The target is an HTH HARE-type domain-containing protein from Actinomycetes.

Target sequence: MAERRRPGAVRDSILRAYDAQKKGSELTVAEIRDAVSADLGEDVPSSSVRSYLNINTPDKFIRTARGTYRLVRR

Starting antibody Fv, numbered sequentially along each chain: VH: QVQLVQSGAEVKKPGASVKVSCKGSGYTFTNYTIHWVRQAPGQRLEWIGEILSYSGSTRYNQKFKGRVTLTVDISASTAYMELSSLRSEDTAVYYCARAGPLNPIFDIWGQGTLVTVSS VL: DVVMTQSPLSLPVTPGEPASISCRSSQSVQLKSGKNYLNWYLQKPGQSPQLLIYGVSNRFSGVPDRFSGSGSGTDFTLKISRVEAEDVGVYYCMQKLKLPPTFGQGTKVEIK

Structure prediction before any mutation:
Amino acid sequence: MAERRRPGAVRDSILRAYDAQKKGSELTVAEIRDAVSADLGEDVPSSSVRSYLNINTPDKFIRTARGTYRLVRR
Amino acid sequence: QVQLVQSGAEVKKPGASVKVSCKGSGYTFTNYTIHWVRQAPGQRLEWIGEILSYSGSTRYNQKFKGRVTLTVDISASTAYMELSSLRSEDTAVYYCARAGPLNPIFDIWGQGTLVTVSS
Amino acid sequence: DVVMTQSPLSLPVTPGEPASISCRSSQSVQLKSGKNYLNWYLQKPGQSPQLLIYGVSNRFSGVPDRFSGSGSGTDFTLKISRVEAEDVGVYYCMQKLKLPPTFGQGTKVEIK
């Protein structure tokens, strides 16, 4: 089923979730999904979150444990 | 003790601008967002916008587009709301409120700042 | 915007009696996960709002157990099992799922 979200909405929301956190914070996929869903006001599947995280690891994220990621800060 | 302390009441003429401050103390300022909410006499609470205290990233209620600017000064643990092109309908008490990082509840509120717009 | 409609808007009560406040949203404030983004605030006379209930039914720290919240989707209720003098003020429901967050009109609870 085609999504009606603005392109990049999930990406931007994930980055906002980390931006609202202390530098170096580690978030689980479940915590990110919940934060993103609340931020966008719609259900966001875990697969969308995992896909973005996996594609951008290790470039933008570090996997610190199973299902747990930290944002690489500039 | 965790608190948000706002600047004092303001009286303004139509067309002017007002800038209200909101200083946080007793907590790590950059770990929370600051929201702004107003209440005109006899009216419901109305959300104005939010700012992430660390990054300065903002989102605004479209009703205020072009007239409101939210900023932070991290070194002073202070958030600011500037509202321009004031009208008599902008007469209200303006509150700042803190929201937690993963649970967006307004757990701490400032005392409110009365802004009166009259000619 | 999601419109929040409270009833009644004025609620005079005798101390010790129960009170019930209804809040309806024009759109669902519930995700498929079952989470609802509906909060209740109390504004006592001369004070700023204070959080009572979050996520429909969770009492905030320090809130007495005579306050309870229920509902889902578009229909929500705040109940005070036995109203005390300190409970007077204006009660607001608020949704925080759709941007912008929106509040109800308020329900003024007062001692008759």

All structures and shifts in binding described here are predictions, not measurements.

The first candidate combines heavy-chain L102F + light-chain L31R, and it ranks worse than the starting design. Heavy-chain L102, in CDR-H3, rests against target Q21, while light-chain L31, in CDR-L1, lies against target S37, E42 and D43. With both replaced, the antibody cannot be placed reliably on the target. Arginine might seem suited to such acidic neighbours, but the paired changes hide its individual effect. The starting design remains the incumbent, the best design so far and the basis for the next candidate.

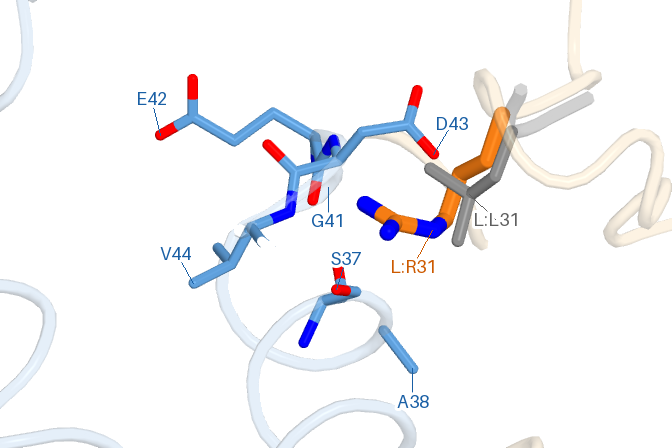
Light-chain L31R is laid onto the earlier pose near target S37, E42 and D43, with the old side chain in gray, the new one in orange and target residues in blue. The close-ups each come from a single predicted structure, whose polar contacts are dashed; some don't hold up in repeat predictions, and the text doesn't count them.

Heavy-chain P101F, in CDR-H3, brings a large predicted gain. The proline only grazes target A20 and Q21, whereas the phenylalanine lies against the target's helical residues R16, A17, A20, A35 and D39. Its ring probably covers nonpolar surface that proline cannot reach. Other heavy-chain contacts appear too: Y54 meets target D19, and N31 and R59 hydrogen-bond to the backbones of target K22 and D39, respectively. This candidate becomes the incumbent.

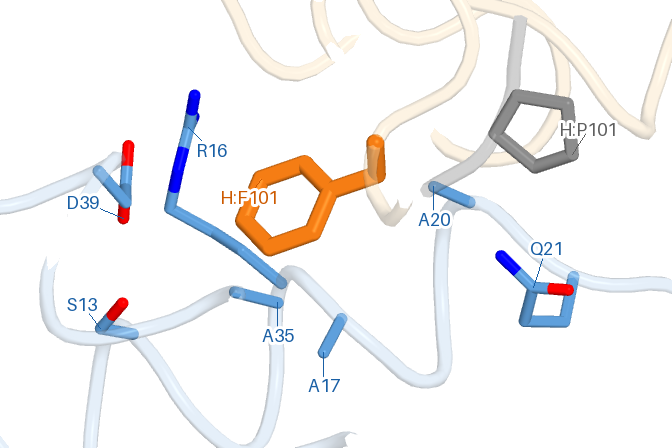
Heavy-chain P101F is shown among target R16, A17, A20, Q21, A35 and D39.

With heavy-chain S57E + light-chain L31Y, the modelled interface deteriorates sharply. Heavy-chain S57, in CDR-H2, sits just within reach of target R16, so a glutamate could in principle form a salt bridge there. No dependable pose emerges to show one. Tyrosine may be too bulky for the leucine's place beside target S37, E42 and D43, but either change could be responsible, and neither is kept.

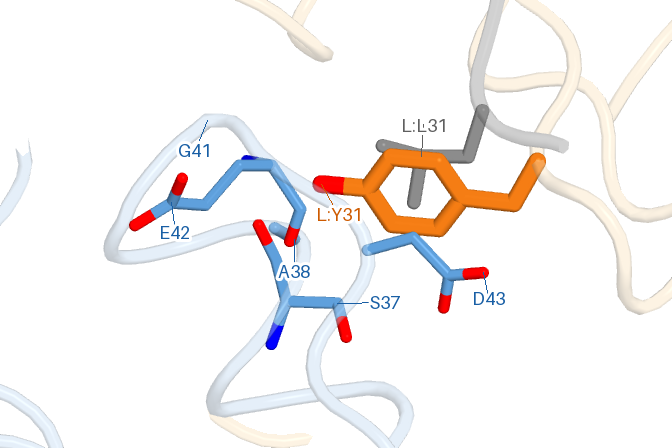
Light-chain L31Y is shown beside target S37, A38, G41, E42 and D43.

Light-chain L31I+K98A is far inferior by the score. In the incumbent, K98 of CDR-L3 hydrogen-bonds to the backbone of target G41, which an alanine side chain cannot do. Isoleucine keeps light-chain position 31 hydrophobic but branches closer to the backbone, which could alter its fit against target S37, E42 and D43. The new complex is too uncertain to separate these possibilities.

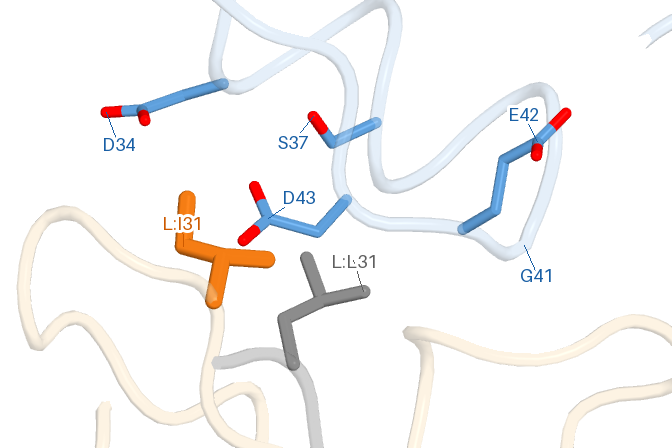
Light-chain L31I appears with target D34, S37, G41, E42 and D43.

Light-chain L31S, made alone, gives a large predicted loss. The leucine's packing against target S37, E42 and D43 gives way to a complex with no well-defined arrangement. This candidate isolates the position, and it suggests that a small polar group cannot replace the leucine's bulk. Even charged target residues have carbon atoms for a hydrophobic side chain to rest on.

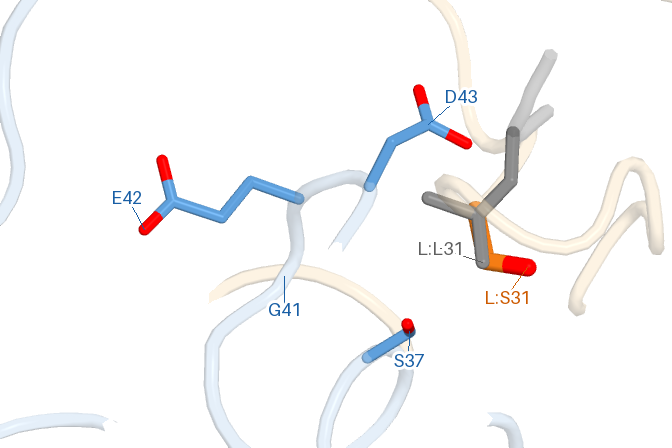
Light-chain L31S is overlaid on the earlier pose next to target S37, G41, E42 and D43.

When heavy-chain R59D is introduced in CDR-H2, predicted affinity falls steeply. The arginine forms a salt bridge with target D39 and hydrogen-bonds to its backbone, although it also lies near the positive target R16. Aspartate could ease that repulsion, but it would give up the salt bridge and set one acid against another. No trustworthy pose is available, but the result suggests that pairing with target D39 matters more. The arginine stays.

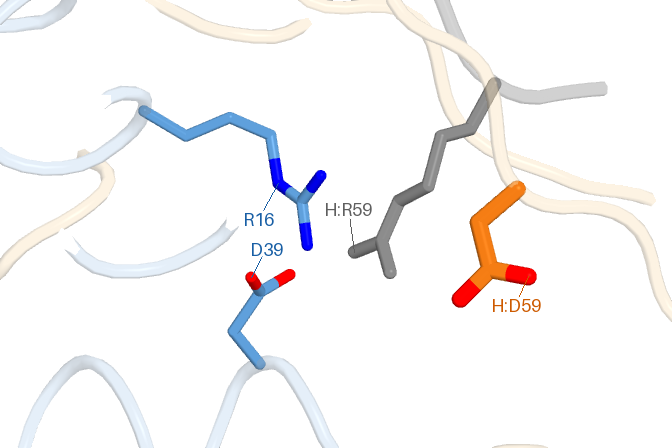
Heavy-chain R59D is shown with target R16 and D39.

Light-chain S33G, in CDR-L1, ranks worse than the incumbent. The serine only brushes target D43, and the glycine makes no lasting contact. Heavy-chain L102 gains packing against target L27, but light-chain K32 loses its backbone hydrogen bond to target D43. Glycine may loosen the loop, so a residue with little contact of its own could still matter by positioning its neighbour.

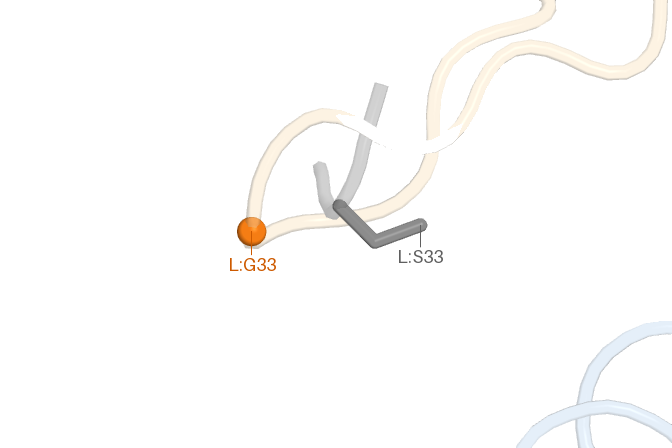
Light-chain S33G is shown with no target residue near enough to be drawn.

Heavy-chain S57E + light-chain L97A produces a large predicted loss. Light-chain L97, in CDR-L3, lies against target G41, where the lack of a side chain leaves the backbone accessible, and alanine may be too short to reach it. The binding mode is unresolved, so there is again no evidence of the glutamate pairing with target R16. Both candidates carrying heavy-chain S57E fare badly, but each also replaces a contacting leucine.

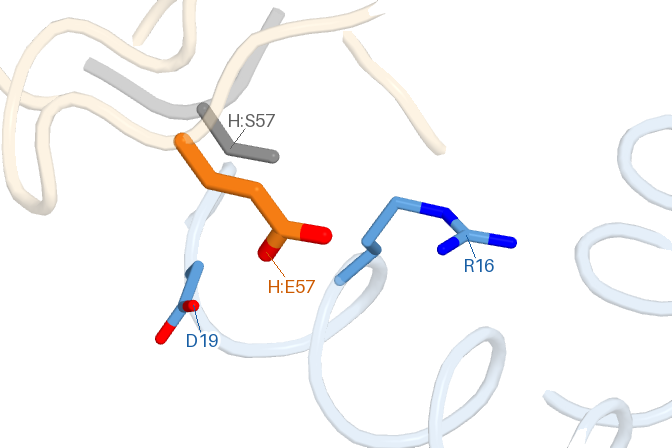
Heavy-chain S57E appears near target R16 and D19.

The candidate with heavy-chain F101Y + light-chain Y37L ranks far worse. One change adds a hydroxyl to the ring that sits against target R16, A17, A20, A35 and D39. The other removes a CDR-L1 ring from target A38. Burying a polar group and losing a flat packing surface could each be costly, but without a credible pose the cause remains open.

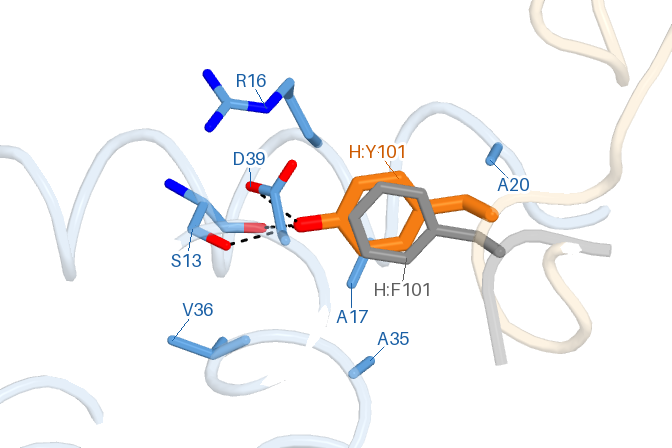
Heavy-chain F101Y is shown among target S13, R16, A17, A20, A35, V36 and D39.

With light-chain K32S+V56A, the modelled interface improves. In CDR-L1, the lysine lies against target D43 and makes a backbone hydrogen bond to it. Serine keeps that bond and adds one from its side chain, although light-chain K35 loses its packing against target D34. Light-chain position 56, in CDR-L2, makes no persistent contact as either valine or alanine. The serine's bond is therefore a plausible explanation, though the changes are not tested separately. Both pass into the new incumbent.

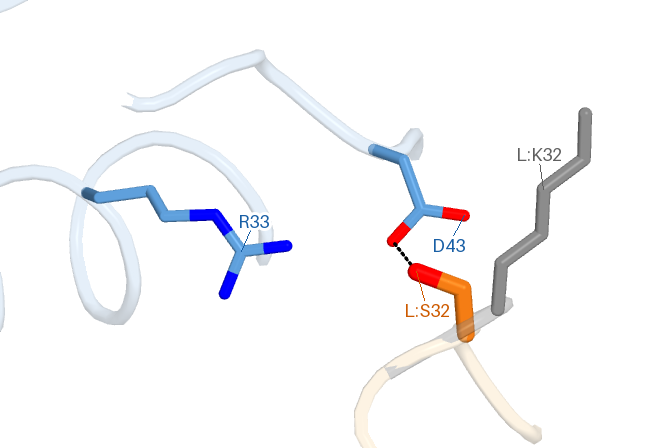
Light-chain K32S is shown beside target R33 and D43.

For light-chain Y37S+L97I, predicted affinity falls a long way. The incumbent's tyrosine covers target A38 and its leucine covers target G41, while the replacements yield no reliable placement. Serine removes most of one side chain, and isoleucine reshapes the other. Together with the earlier Y37L candidate, this hints that the light-chain ring matters, although a second change clouds each comparison.

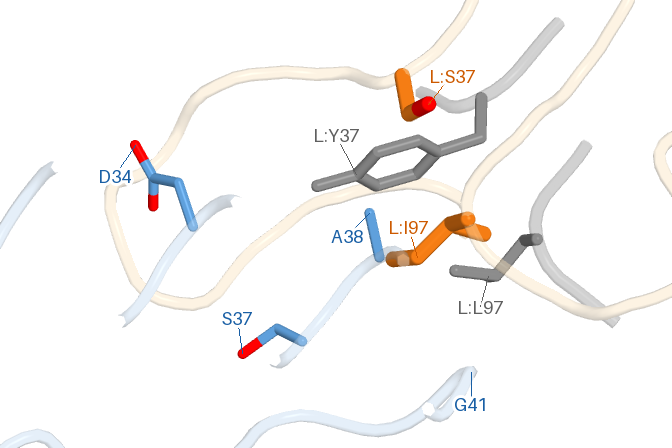
Light-chain Y37S+L97I appears with target D34, S37, A38 and G41.

Heavy-chain F101E + light-chain L31N is much inferior by the score. The phenylalanine against the target's helices and the leucine beside target S37, E42 and D43 both become polar, and the new contacts cannot be assigned with confidence. Lost hydrophobic packing is a likely cause, perhaps compounded by placing glutamate near target D39.

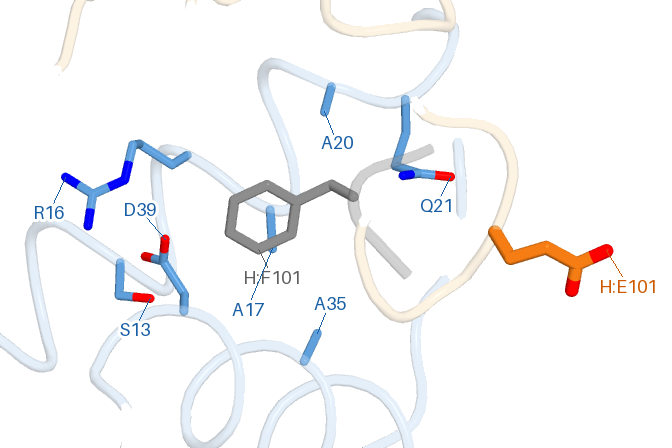
Heavy-chain F101E is laid onto the earlier pose among target R16, A17, A20, A35 and D39.

Heavy-chain T33F+Y54S gives a predicted gain. In CDR-H1, the threonine has no stable contact, and the phenylalanine only skims target R16. In CDR-H2, the tyrosine's packing against target D19 is exchanged for a serine hydrogen bond to that residue's backbone. Heavy-chain L52 gains contact with target A20 as heavy-chain F101 loses it, light-chain S32 gains a hydrogen bond to target R33, and heavy-chain N31 lets go of target K22. The benefit may come from this broader resettling and cannot be assigned to either change alone. Both are carried forward.

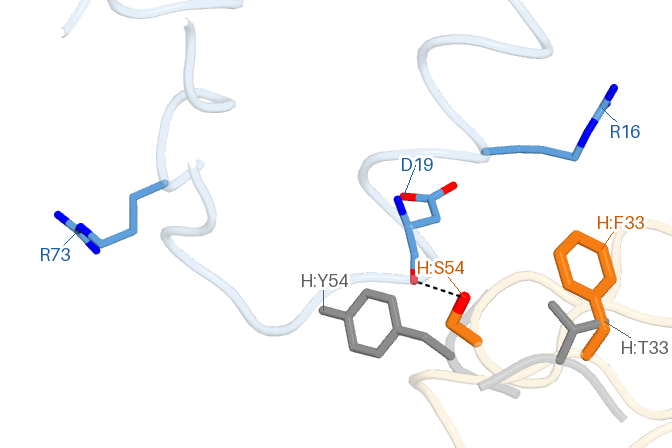
Heavy-chain T33F+Y54S is shown with target R16, D19 and R73.

With heavy-chain F101Y+L102I, the modelled interface deteriorates. The tyrosine retains most of the phenylalanine's packing, apart from target V36, and hydrogen-bonds to target S13 and D39. The isoleucine meets target L27 where the leucine met Q21. Light-chain L31, S33 and K35 gain contacts with target D34, and heavy-chain R59 is relieved of its closeness to target R16. However, light-chain L31 loses target E42 and light-chain L97 loses target G41. The new hydrogen bonds may not repay the lost packing and the cost of stripping water from a hydroxyl. The incumbent stands.

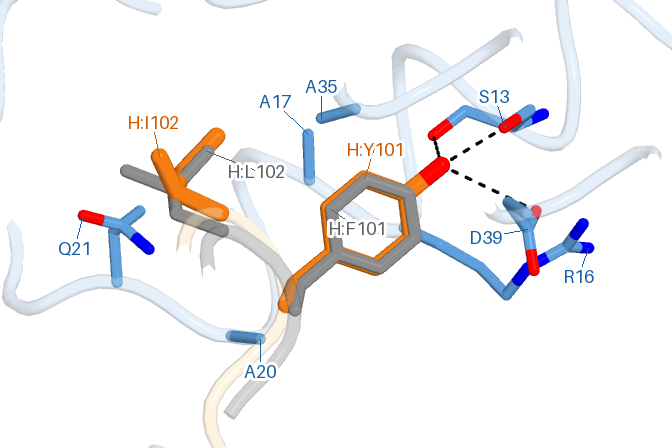
Heavy-chain F101Y+L102I appears among target S13, R16, A17, Q21, A35 and D39.

Heavy-chain L52Y, in CDR-H2, ranks about level with the incumbent. Like the leucine, the tyrosine lies against target R16, D19 and A20, and it adds hydrogen bonds to D19 and the backbone of A20. Heavy-chain N31 and F33 gain packing against target A20 and R16, respectively, while heavy-chain S54 shifts its bond from the backbone of target D19 to the side chain. These richer contacts do not explain the unchanged result, and the leucine is retained.

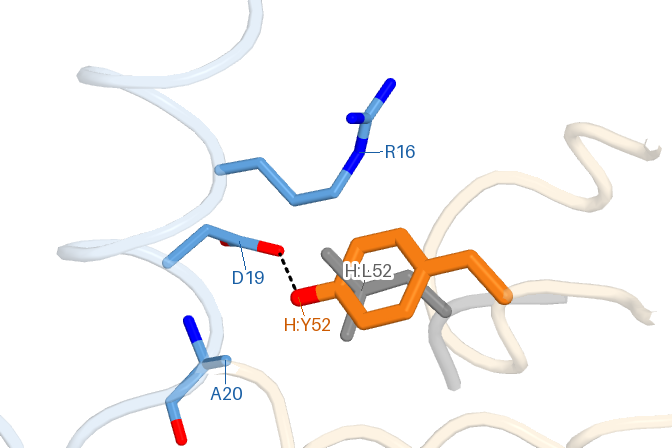
Heavy-chain L52Y is shown beside target R16, D19 and A20.

The best design of the series carries heavy-chain T33F+Y54S+P101F and light-chain K32S+V56A. It ranks far better than the starting design, and its interface is predicted with confidence.

Final sequence: VH: QVQLVQSGAEVKKPGASVKVSCKGSGYTFTNYFIHWVRQAPGQRLEWIGEILSSSGSTRYNQKFKGRVTLTVDISASTAYMELSSLRSEDTAVYYCARAGFLNPIFDIWGQGTLVTVSS VL: DVVMTQSPLSLPVTPGEPASISCRSSQSVQLSSGKNYLNWYLQKPGQSPQLLIYGASNRFSGVPDRFSGSGSGTDFTLKISRVEAEDVGVYYCMQKLKLPPTFGQGTKVEIK

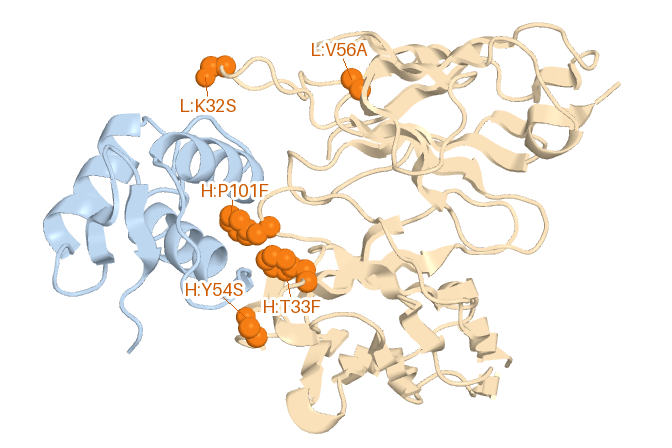
The whole final complex is shown with the target in pale blue, the binder in pale orange and the side chains that differ from the start as orange spheres.

Against this target, the predictions favor hydrophobic packing supported by well-placed polar contacts. On the heavy chain, the clearest preference is for phenylalanine at 101, against target R16, A17, A35, V36 and D39, and for arginine at 59, paired with target D39. Leucine or tyrosine serves at heavy-chain 52, and heavy-chain L102 covers target Q21. Heavy-chain S54, bonded to the backbone of target D19, is favored in combination with heavy-chain F33.

On the light chain, the predictions favor leucine at 31, against target S37, E42 and D43. Serine at 32, introduced together with alanine at 56, hydrogen-bonds to target R33 and D43. The best design also keeps light-chain K35 paired with target D34, light-chain Y37 on target A38, and light-chain L97 and K98 at target G41, though none of these is tested alone.

The changes to avoid are an acid at heavy-chain 59, serine at light-chain 31 and glycine at light-chain 33. Paired changes also argue, less directly, against other replacements of light-chain L31, a more polar residue at heavy-chain 101, and trimming the side chains that meet target A38 and G41. Extra hydrogen bonds alone do not ensure a predicted gain.